# Side-chain swaps in a nanobody against a DUF1330 protein

The target is a DUF1330 domain-containing protein from Chloroflexota.

Target sequence: MSSLYELKYDELLAEFDRYVIEHPEFVSQVPDGALIVLVDNNDPEFSRHSLDISRRYHLHDDTPDRPVVYVDVGELAPARSRLIRPRVVSAPIQLAHV

Starting nanobody, numbered sequentially rather than by an antibody scheme: QVQLQESGGGLVQAGGSLRLSCAGSGRILENSNVAWFRQAPGKEREFVSSINWSDGTTVYRDSVKGRFTIARDNAANAVYLQMNSLKPEDTAVYYCAALDRPTRILYWGQGTQVTVSS

Predicted structure:
Amino acid sequence: MSSLYELKYDELLAEFDRYVIEHPEFVSQVPDGALIVLVDNNDPEFSRHSLDISRRYHLHDDTPDRPVVYVDVGELAPARSRLIRPRVVSAPIQLAHV
Amino acid sequence: QVQLQESGGGLVQAGGSLRLSCAGSGRILENSNVAWFRQAPGKEREFVSSINWSDGTTVYRDSVKGRFTIARDNAANAVYLQMNSLKPEDTAVYYCAALDRPTRILYWGQGTQVTVSS
Repeated sequence: MSSLYELKYDELLAEFDRYVIEHPEFVSQVPDGALIVLVDNNDPEFSRHSLDISRRYHLHDDTPDRPVVYVDVGELAPARSRLIRPRVVSAPIQLAHV
Repeated sequence: QVQLQESGGGLVQAGGSLRLSCAGSGRILENSNVAWFRQAPGKEREFVSSINWSDGTTVYRDSVKGRFTIARDNAANAVYLQMNSLKPEDTAVYYCAALDRPTRILYWGQGTQVTVSS
């Protein structure tokens, strides 16, 4: 259960980073020094887990009254592989000399 | 406390060049997605350019593509915006923003004024 939410958390962080690269105007809504916390309004268990991870990550945060911006991830588009022409290869030659 | 500071702004004639710098305290820019935004008086802050932390991919607003170049120098803990062929419509306060990946905290600099006279 917890490892499933850790996987979802990591995937959504990566997706959020890609979203911001493609839609950089998004960050203009975010105030200076704000912590960004991803939530999923359709998955309260995940949202609680995300808050717990954020809390632990910032346990020793010395900034009083840091703004927090909650970003509802919304719905995900269907997953698609980004691989282009993957190939089966022999075991790689010893990489220490490359 | 983490701080970002822009520099390199000023007054320049149309067609001229400026190079903006965004310097960060510690090693913040090494681990951050970094973007430049600008804001002209009475207008909303708008995206100019960005550089991705992981692979160095760059993105530009269409109106600056071919004229502006963003680059990162990790040894200097700095990000630069080279602005060539400047136009009066490029006049704005320019801000850098850094999204620090480990902490998930977004930081803004104080801004640097760029004024392009015709």

All structures and effects on binding described here come from computation, not from experiment.

## CDR3 and its neighbours

The first candidate applies R101S+R104G+I105K to the starting design, which serves as the template. Both binder arginines form salt bridges with target Asp17, and Arg104 also contacts Leu13 and pairs its backbone with Ile36. Binder Ile105 rests against the target's Gly33, Ala34, Leu35, His58 and Arg66. The candidate is predicted to bind far more weakly, and no reliable binding geometry emerges. Losing the salt bridges and placing a charge beside Leu35 may both contribute.

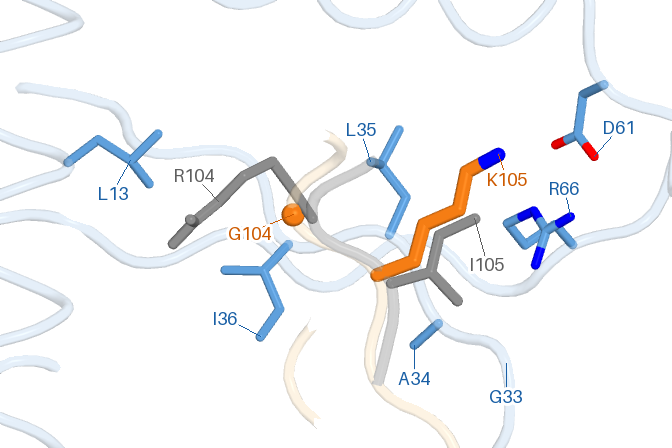
I105K and R104G near target Leu13, Leu35, Ile36 and Arg66, with old side chains gray, new ones orange and target residues blue. Here and below, any dashes link polar atoms that lie close in one sampled model; the description keeps to bonds found in a majority of the models.

L99D+R101T+I105S again replaces Arg101 and Ile105, along with binder Leu99, which grazes target Phe16, Asp17 and Ile36. The modelled interface deteriorates severely, and the nanobody cannot be placed with confidence. Asp99 may repel the target's Asp17, and serine offers little nonpolar surface, but these effects cannot be separated.

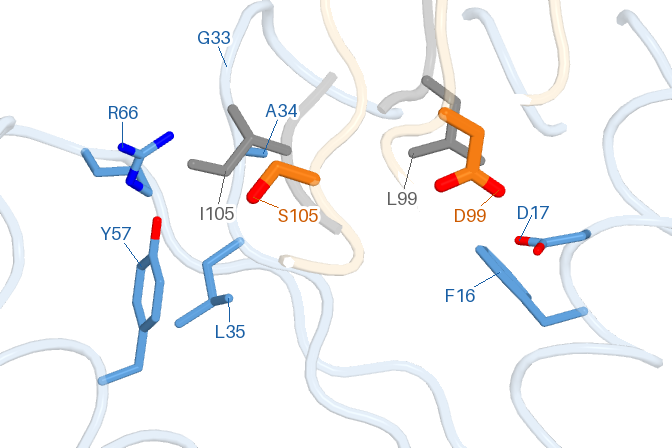
I105S and L99D near target Phe16, Asp17, Leu35 and Arg66.

In L106A+Y107F, the outgoing Leu106 contacts target Val27 and Val30 and makes backbone hydrogen bonds with Gly33 and Ala34, while Tyr107 lies against Gly33. The pair is expected to reduce affinity. Ala106 keeps the backbone bonds but no longer reaches Val27, and Phe107 only skims Asp32 and Gly33. Either loss of packing could be responsible.

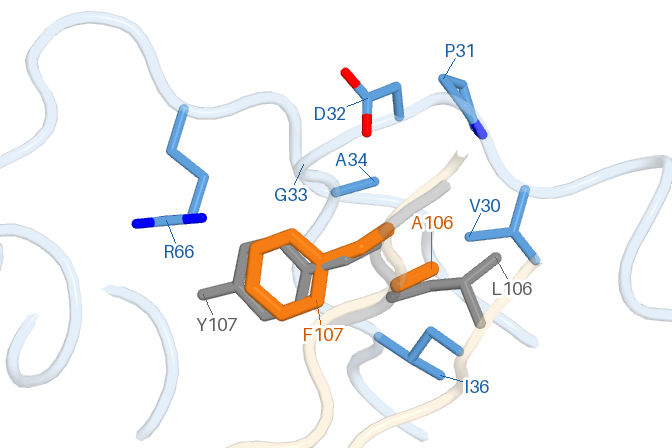
L106A and Y107F near target Val30, Asp32, Gly33 and Ala34.

V59Y+T103W+Y107S alters Tyr107 together with binder Val59, a CDR2 residue at the fringe of target Ile21, and Thr103, which touches target His58 and hydrogen-bonds to it through the backbone. These swaps are predicted to diminish binding sharply. Tyr59 reaches Ile21 and Trp103 meets the target's Ile53 and Tyr57, but position 103 loses His58 and Ser107 loses Gly33. The added aromatic contacts apparently do not make up for those given away.

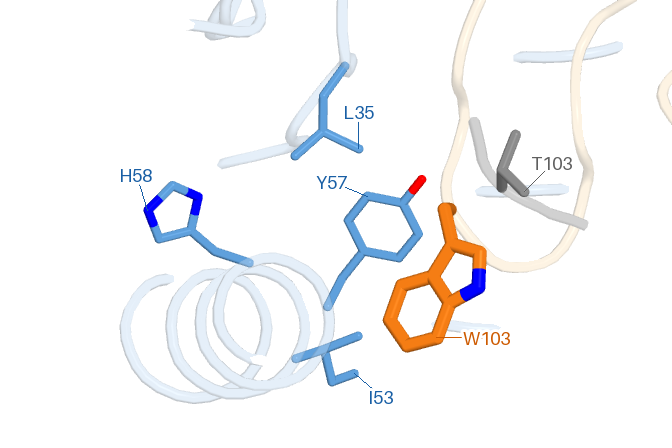
T103W near target Ile53, Tyr57 and His58.

Y107L changes only the tyrosine that covers target Gly33. This candidate is predicted to bind more weakly. Leucine sits loosely near Asp32 and Gly33, much as phenylalanine did. Tyrosine's flat ring and hydroxyl together may be what suits this glycine's exposed backbone.

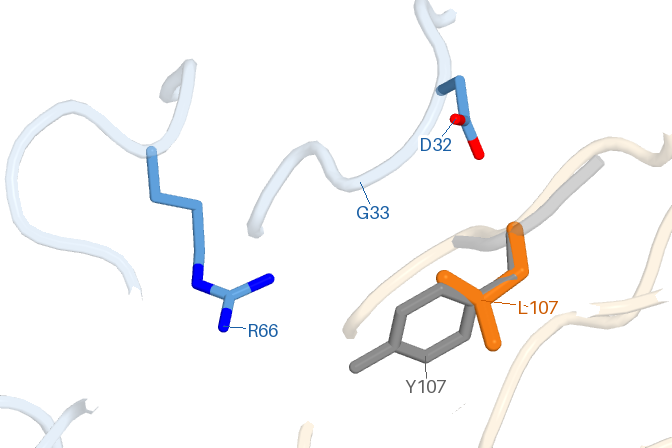
Y107L near target Asp32, Gly33 and Arg66.

## The helical face

V59Q puts an amide in place of the binder valine that just brushes target Ile21. Predicted affinity is essentially unchanged, and the template keeps valine. Gln59 hydrogen-bonds to the backbone of Ile21 and contacts Pro24. A bond at the edge of an interface may do little more than replace one to water.

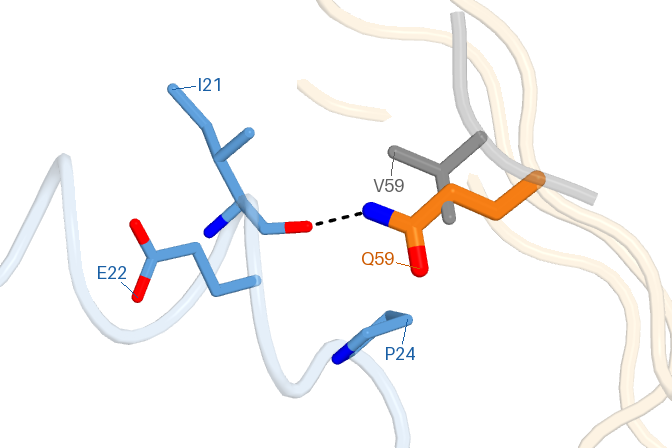
V59Q near target Ile21, Glu22 and Pro24.

R101K exchanges the binder arginine paired with target Asp17 for another cation. The modelled interface holds steady, and the swap is not adopted. Lysine preserves the salt bridge, although binder Thr103 loses its hydrogen bond to target His58. Arginine's particular shape seems unnecessary here.

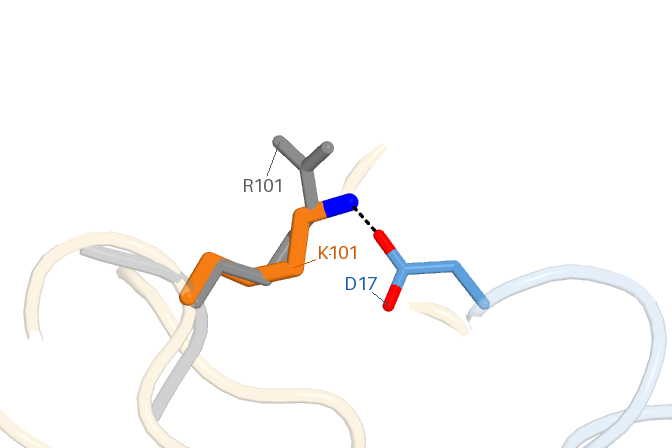
R101K beside target Asp17.

L99V+L106F shortens binder Leu99, loosely placed near target Phe16, Asp17 and Ile36, and enlarges Leu106, which sits against Val27 and Val30. The combination is predicted to diminish binding. Val99 contacts Asp17, Phe106 adds Ile36, and binder Asp55 gains a salt bridge to target Arg82. However, the Thr103 bond to target His58 disappears, as does binder Trp108's contact with Ser28. The larger ring may nudge the nanobody out of position, though the valine could also be the cause.

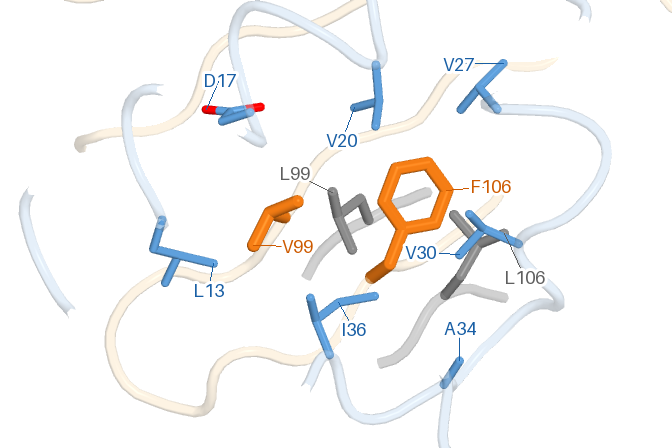
L106F and L99V near target Asp17, Val27, Val30 and Ile36.

## The surface around target Leu35 and Tyr57

I105L substitutes an isomer for the binder isoleucine that spans target Gly33, Ala34, Leu35, His58 and Arg66. Affinity is expected to fall. Leucine retains only Leu35 and Arg66. Because size and hydrophobicity hardly change, the site probably selects for shape.

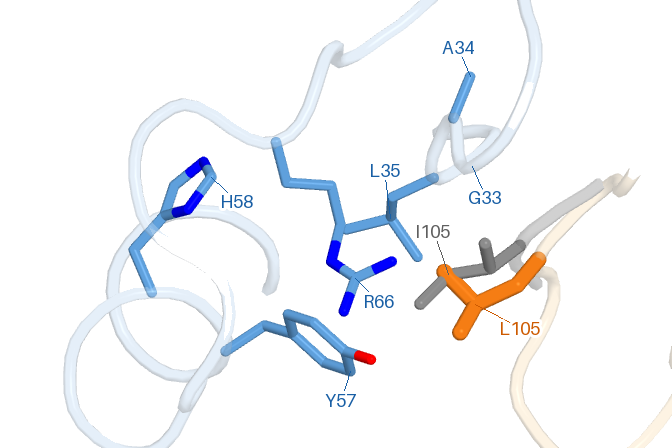
I105L near target Gly33, Leu35, His58 and Arg66.

I105F brings an aromatic ring to the same isoleucine's site beside target Leu35. The candidate is predicted to bind much more weakly. Phenylalanine also keeps only Leu35 and Arg66, and a new backbone hydrogen bond from binder Pro102 to target Tyr57 does not compensate. The rigid ring is likely too bulky to settle here.

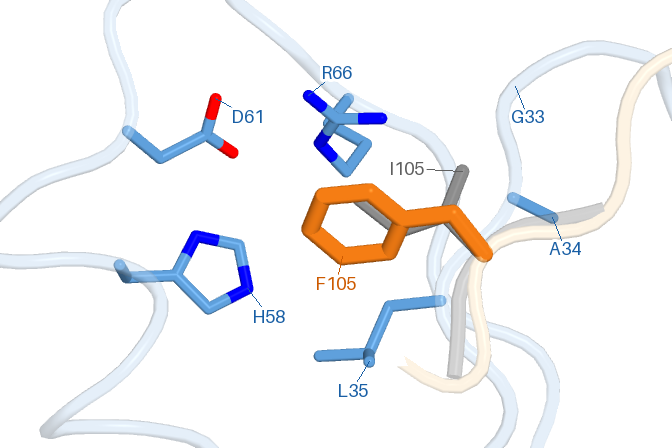
I105F near target Leu35, His58, Asp61 and Arg66.

P102D replaces a binder proline that has only glancing contact with target Tyr57. The swap is predicted to boost binding, and this candidate becomes the template. Asp102 is equally peripheral, so the contacts do not explain the gain. A freer backbone or a more favorable loop charge is possible.

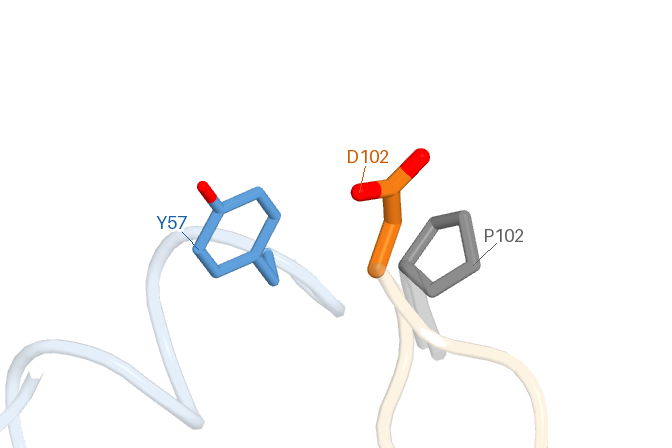
P102D beside target Tyr57.

I105A trims the binder side chain that, in the new template, contacts target Gly33, Leu35, His58 and Arg66. The modelled interface deteriorates markedly. Alanine scarcely reaches the surface, and neighbouring Thr103 lets go of target His58, although binder Tyr107 gains a hydrogen bond to Arg66. Ile105 appears both to fill its own site and to support the adjacent loop.

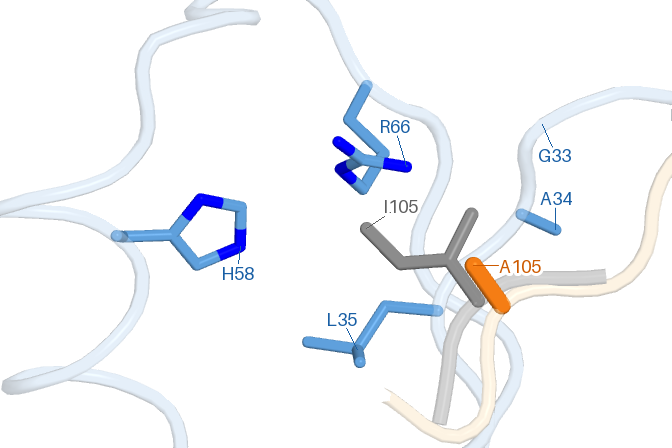
I105A near target Gly33, Leu35, His58 and Arg66.

## Between the target's helices and strand

N52R+R104Y changes binder Asn52, now only lightly touching target Ile21, and Arg104, which contacts Leu13, forms a salt bridge with Asp17 and pairs its backbone with Ile36. The two swaps are expected to enhance affinity, and both enter the template. Arg52 lies against Ile21. Tyr104 contacts Leu13, Phe16 and Asp17, hydrogen-bonds to Asp17 and keeps the backbone pairing. A ring with a polar tip plausibly suits this mix of nonpolar and acidic residues, but Arg52 may share the credit.

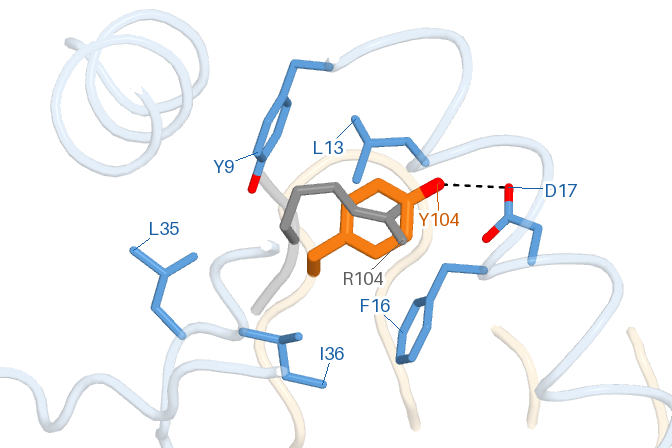
R104Y near target Leu13, Phe16, Asp17 and Ile36.

N33L+R101L+L106N replaces binder Asn33, a CDR1 residue on the margin of target Val20 and Ile21, along with Arg101, the partner of Asp17, and Leu106, which covers Val27 and Val30. The candidate is predicted to bind more tightly and takes over as the template. Leu33 contacts Val20 and Pro24, and Leu101 gives up the salt bridge to rest on Ile21. Asn106 keeps the backbone bonds to Gly33 and Ala34 and adds a hydrogen bond to the Val30 backbone, while binder Leu99 gains contact with target Phe16 and Val27. Broader nonpolar coverage and the new bond probably outweigh the lost charge pair, though no swap is isolated.

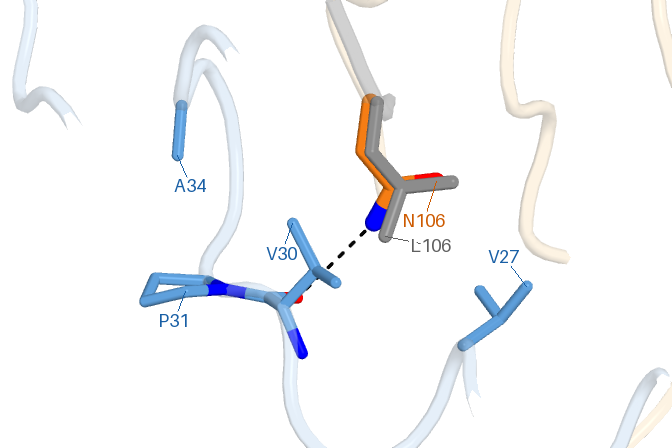
L106N near target Val27, Val30, Pro31 and Ala34.

A97D+Y104L+N106T alters binder Ala97, which skirts target Val27, plus Tyr104 and Asn106, whose side chains hydrogen-bond to Asp17 and the Val30 backbone respectively. The swaps are expected to reduce affinity. Leu104 contacts the target's Leu13, Phe16, Ile36 and Leu38, and Thr106 still touches Val30, but both side-chain bonds vanish. Binder Leu99 also withdraws from Phe16, Val27 and Ile36, while Asp97 remains marginal. The missing bonds, looser packing and a charge near Val27 are all plausible causes.

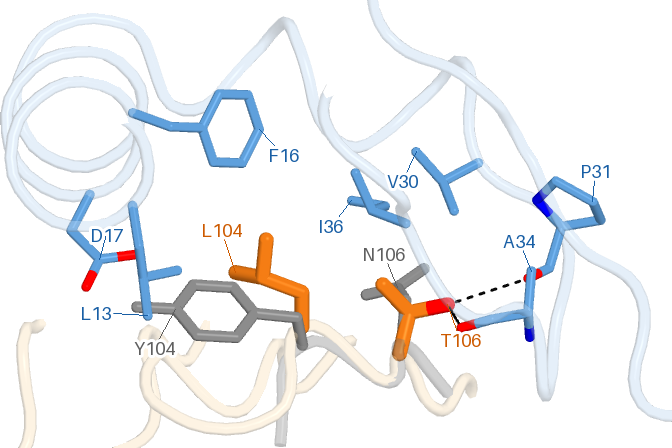
Y104L and N106T near target Leu13, Phe16, Asp17 and Val30.

## The flanks at target Leu35 and Pro24

I105M replaces the binder isoleucine, here in contact with target Gly33, Leu35 and Arg66. Predicted binding stays about level, and the template retains isoleucine. Methionine reaches Leu35, His58, Asp61 and Arg66. Binder Tyr107 gains a hydrogen bond to Arg66, while Thr103 no longer rests against His58. A flexible chain may adapt to this site in a way that leucine and phenylalanine cannot.

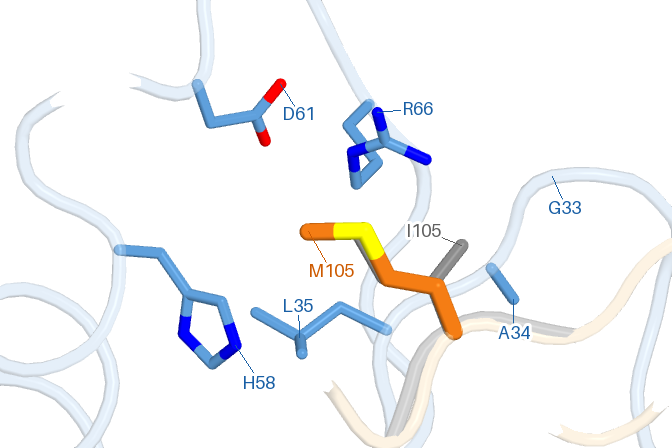
I105M near target Leu35, His58, Asp61 and Arg66.

S50K lengthens a CDR2 serine that touches target Pro24. No appreciable change in affinity is expected, and the serine stays. Lys50 keeps Pro24 and hydrogen-bonds to the Ile21 backbone, but binder Val59 loses its own contact with Pro24. The gain and loss may simply cancel.

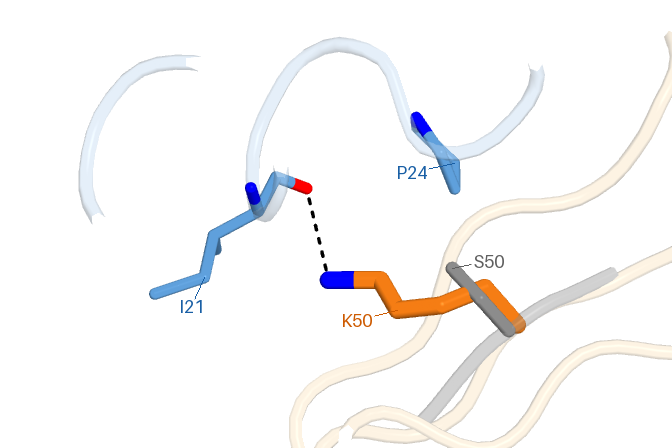
S50K near target Ile21 and Pro24.

## The whole interface

The best design carries N33L+N52R+R101L+P102D+R104Y+L106N. It is predicted to bind far more tightly than the starting nanobody, and its interface is modelled with confidence.

Final sequence: QVQLQESGGGLVQAGGSLRLSCAGSGRILENSLVAWFRQAPGKEREFVSSIRWSDGTTVYRDSVKGRFTIARDNAANAVYLQMNSLKPEDTAVYYCAALDLDTYINYWGQGTQVTVSS

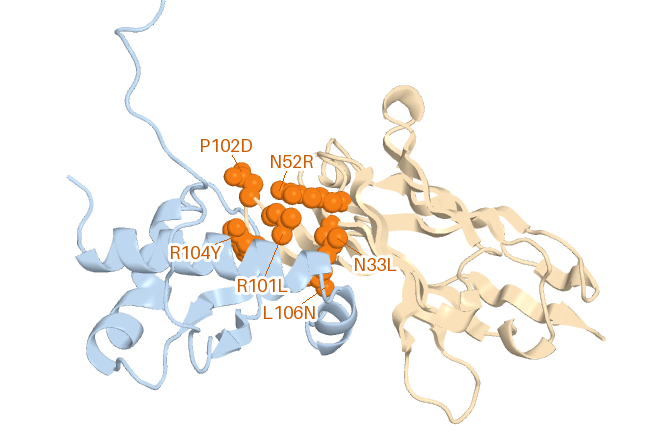
The final complex, with the target pale blue, the binder pale orange and side chains that differ from the start as orange spheres.

The predictions favor a CDR3 that pairs its backbone with the target strand, from binder positions 104 and 106 to Gly33, Ala34 and Ile36. Position 105 needs a well-fitted, medium-sized nonpolar side chain against target Leu35, with isoleucine or methionine preferred. Tyrosine suits position 107, over Gly33. The best combinations also use tyrosine at 104, joining packing on Leu13 and Phe16 with a bond to Asp17, and asparagine at 106, bonding to the Val30 backbone.

Along the target's helical face, the models favor nonpolar cover from binder leucines 33, 99 and 101 and the long side chain of Arg52, and a salt bridge to Asp17 proves dispensable. Framework Phe37, Phe47 and Trp108 cover the target from Pro24 to Asp32, though they are never varied. Aspartate is preferred to proline at 102 for reasons that remain unclear.

The predictions argue against alanine, leucine or phenylalanine at binder position 105, against replacing Tyr107 and, less certainly, against tryptophan at 103 or acidic residues at 97 and 99. Extra hydrogen bonds to the target's Ile21 backbone from binder positions 50 or 59 bring no predicted benefit.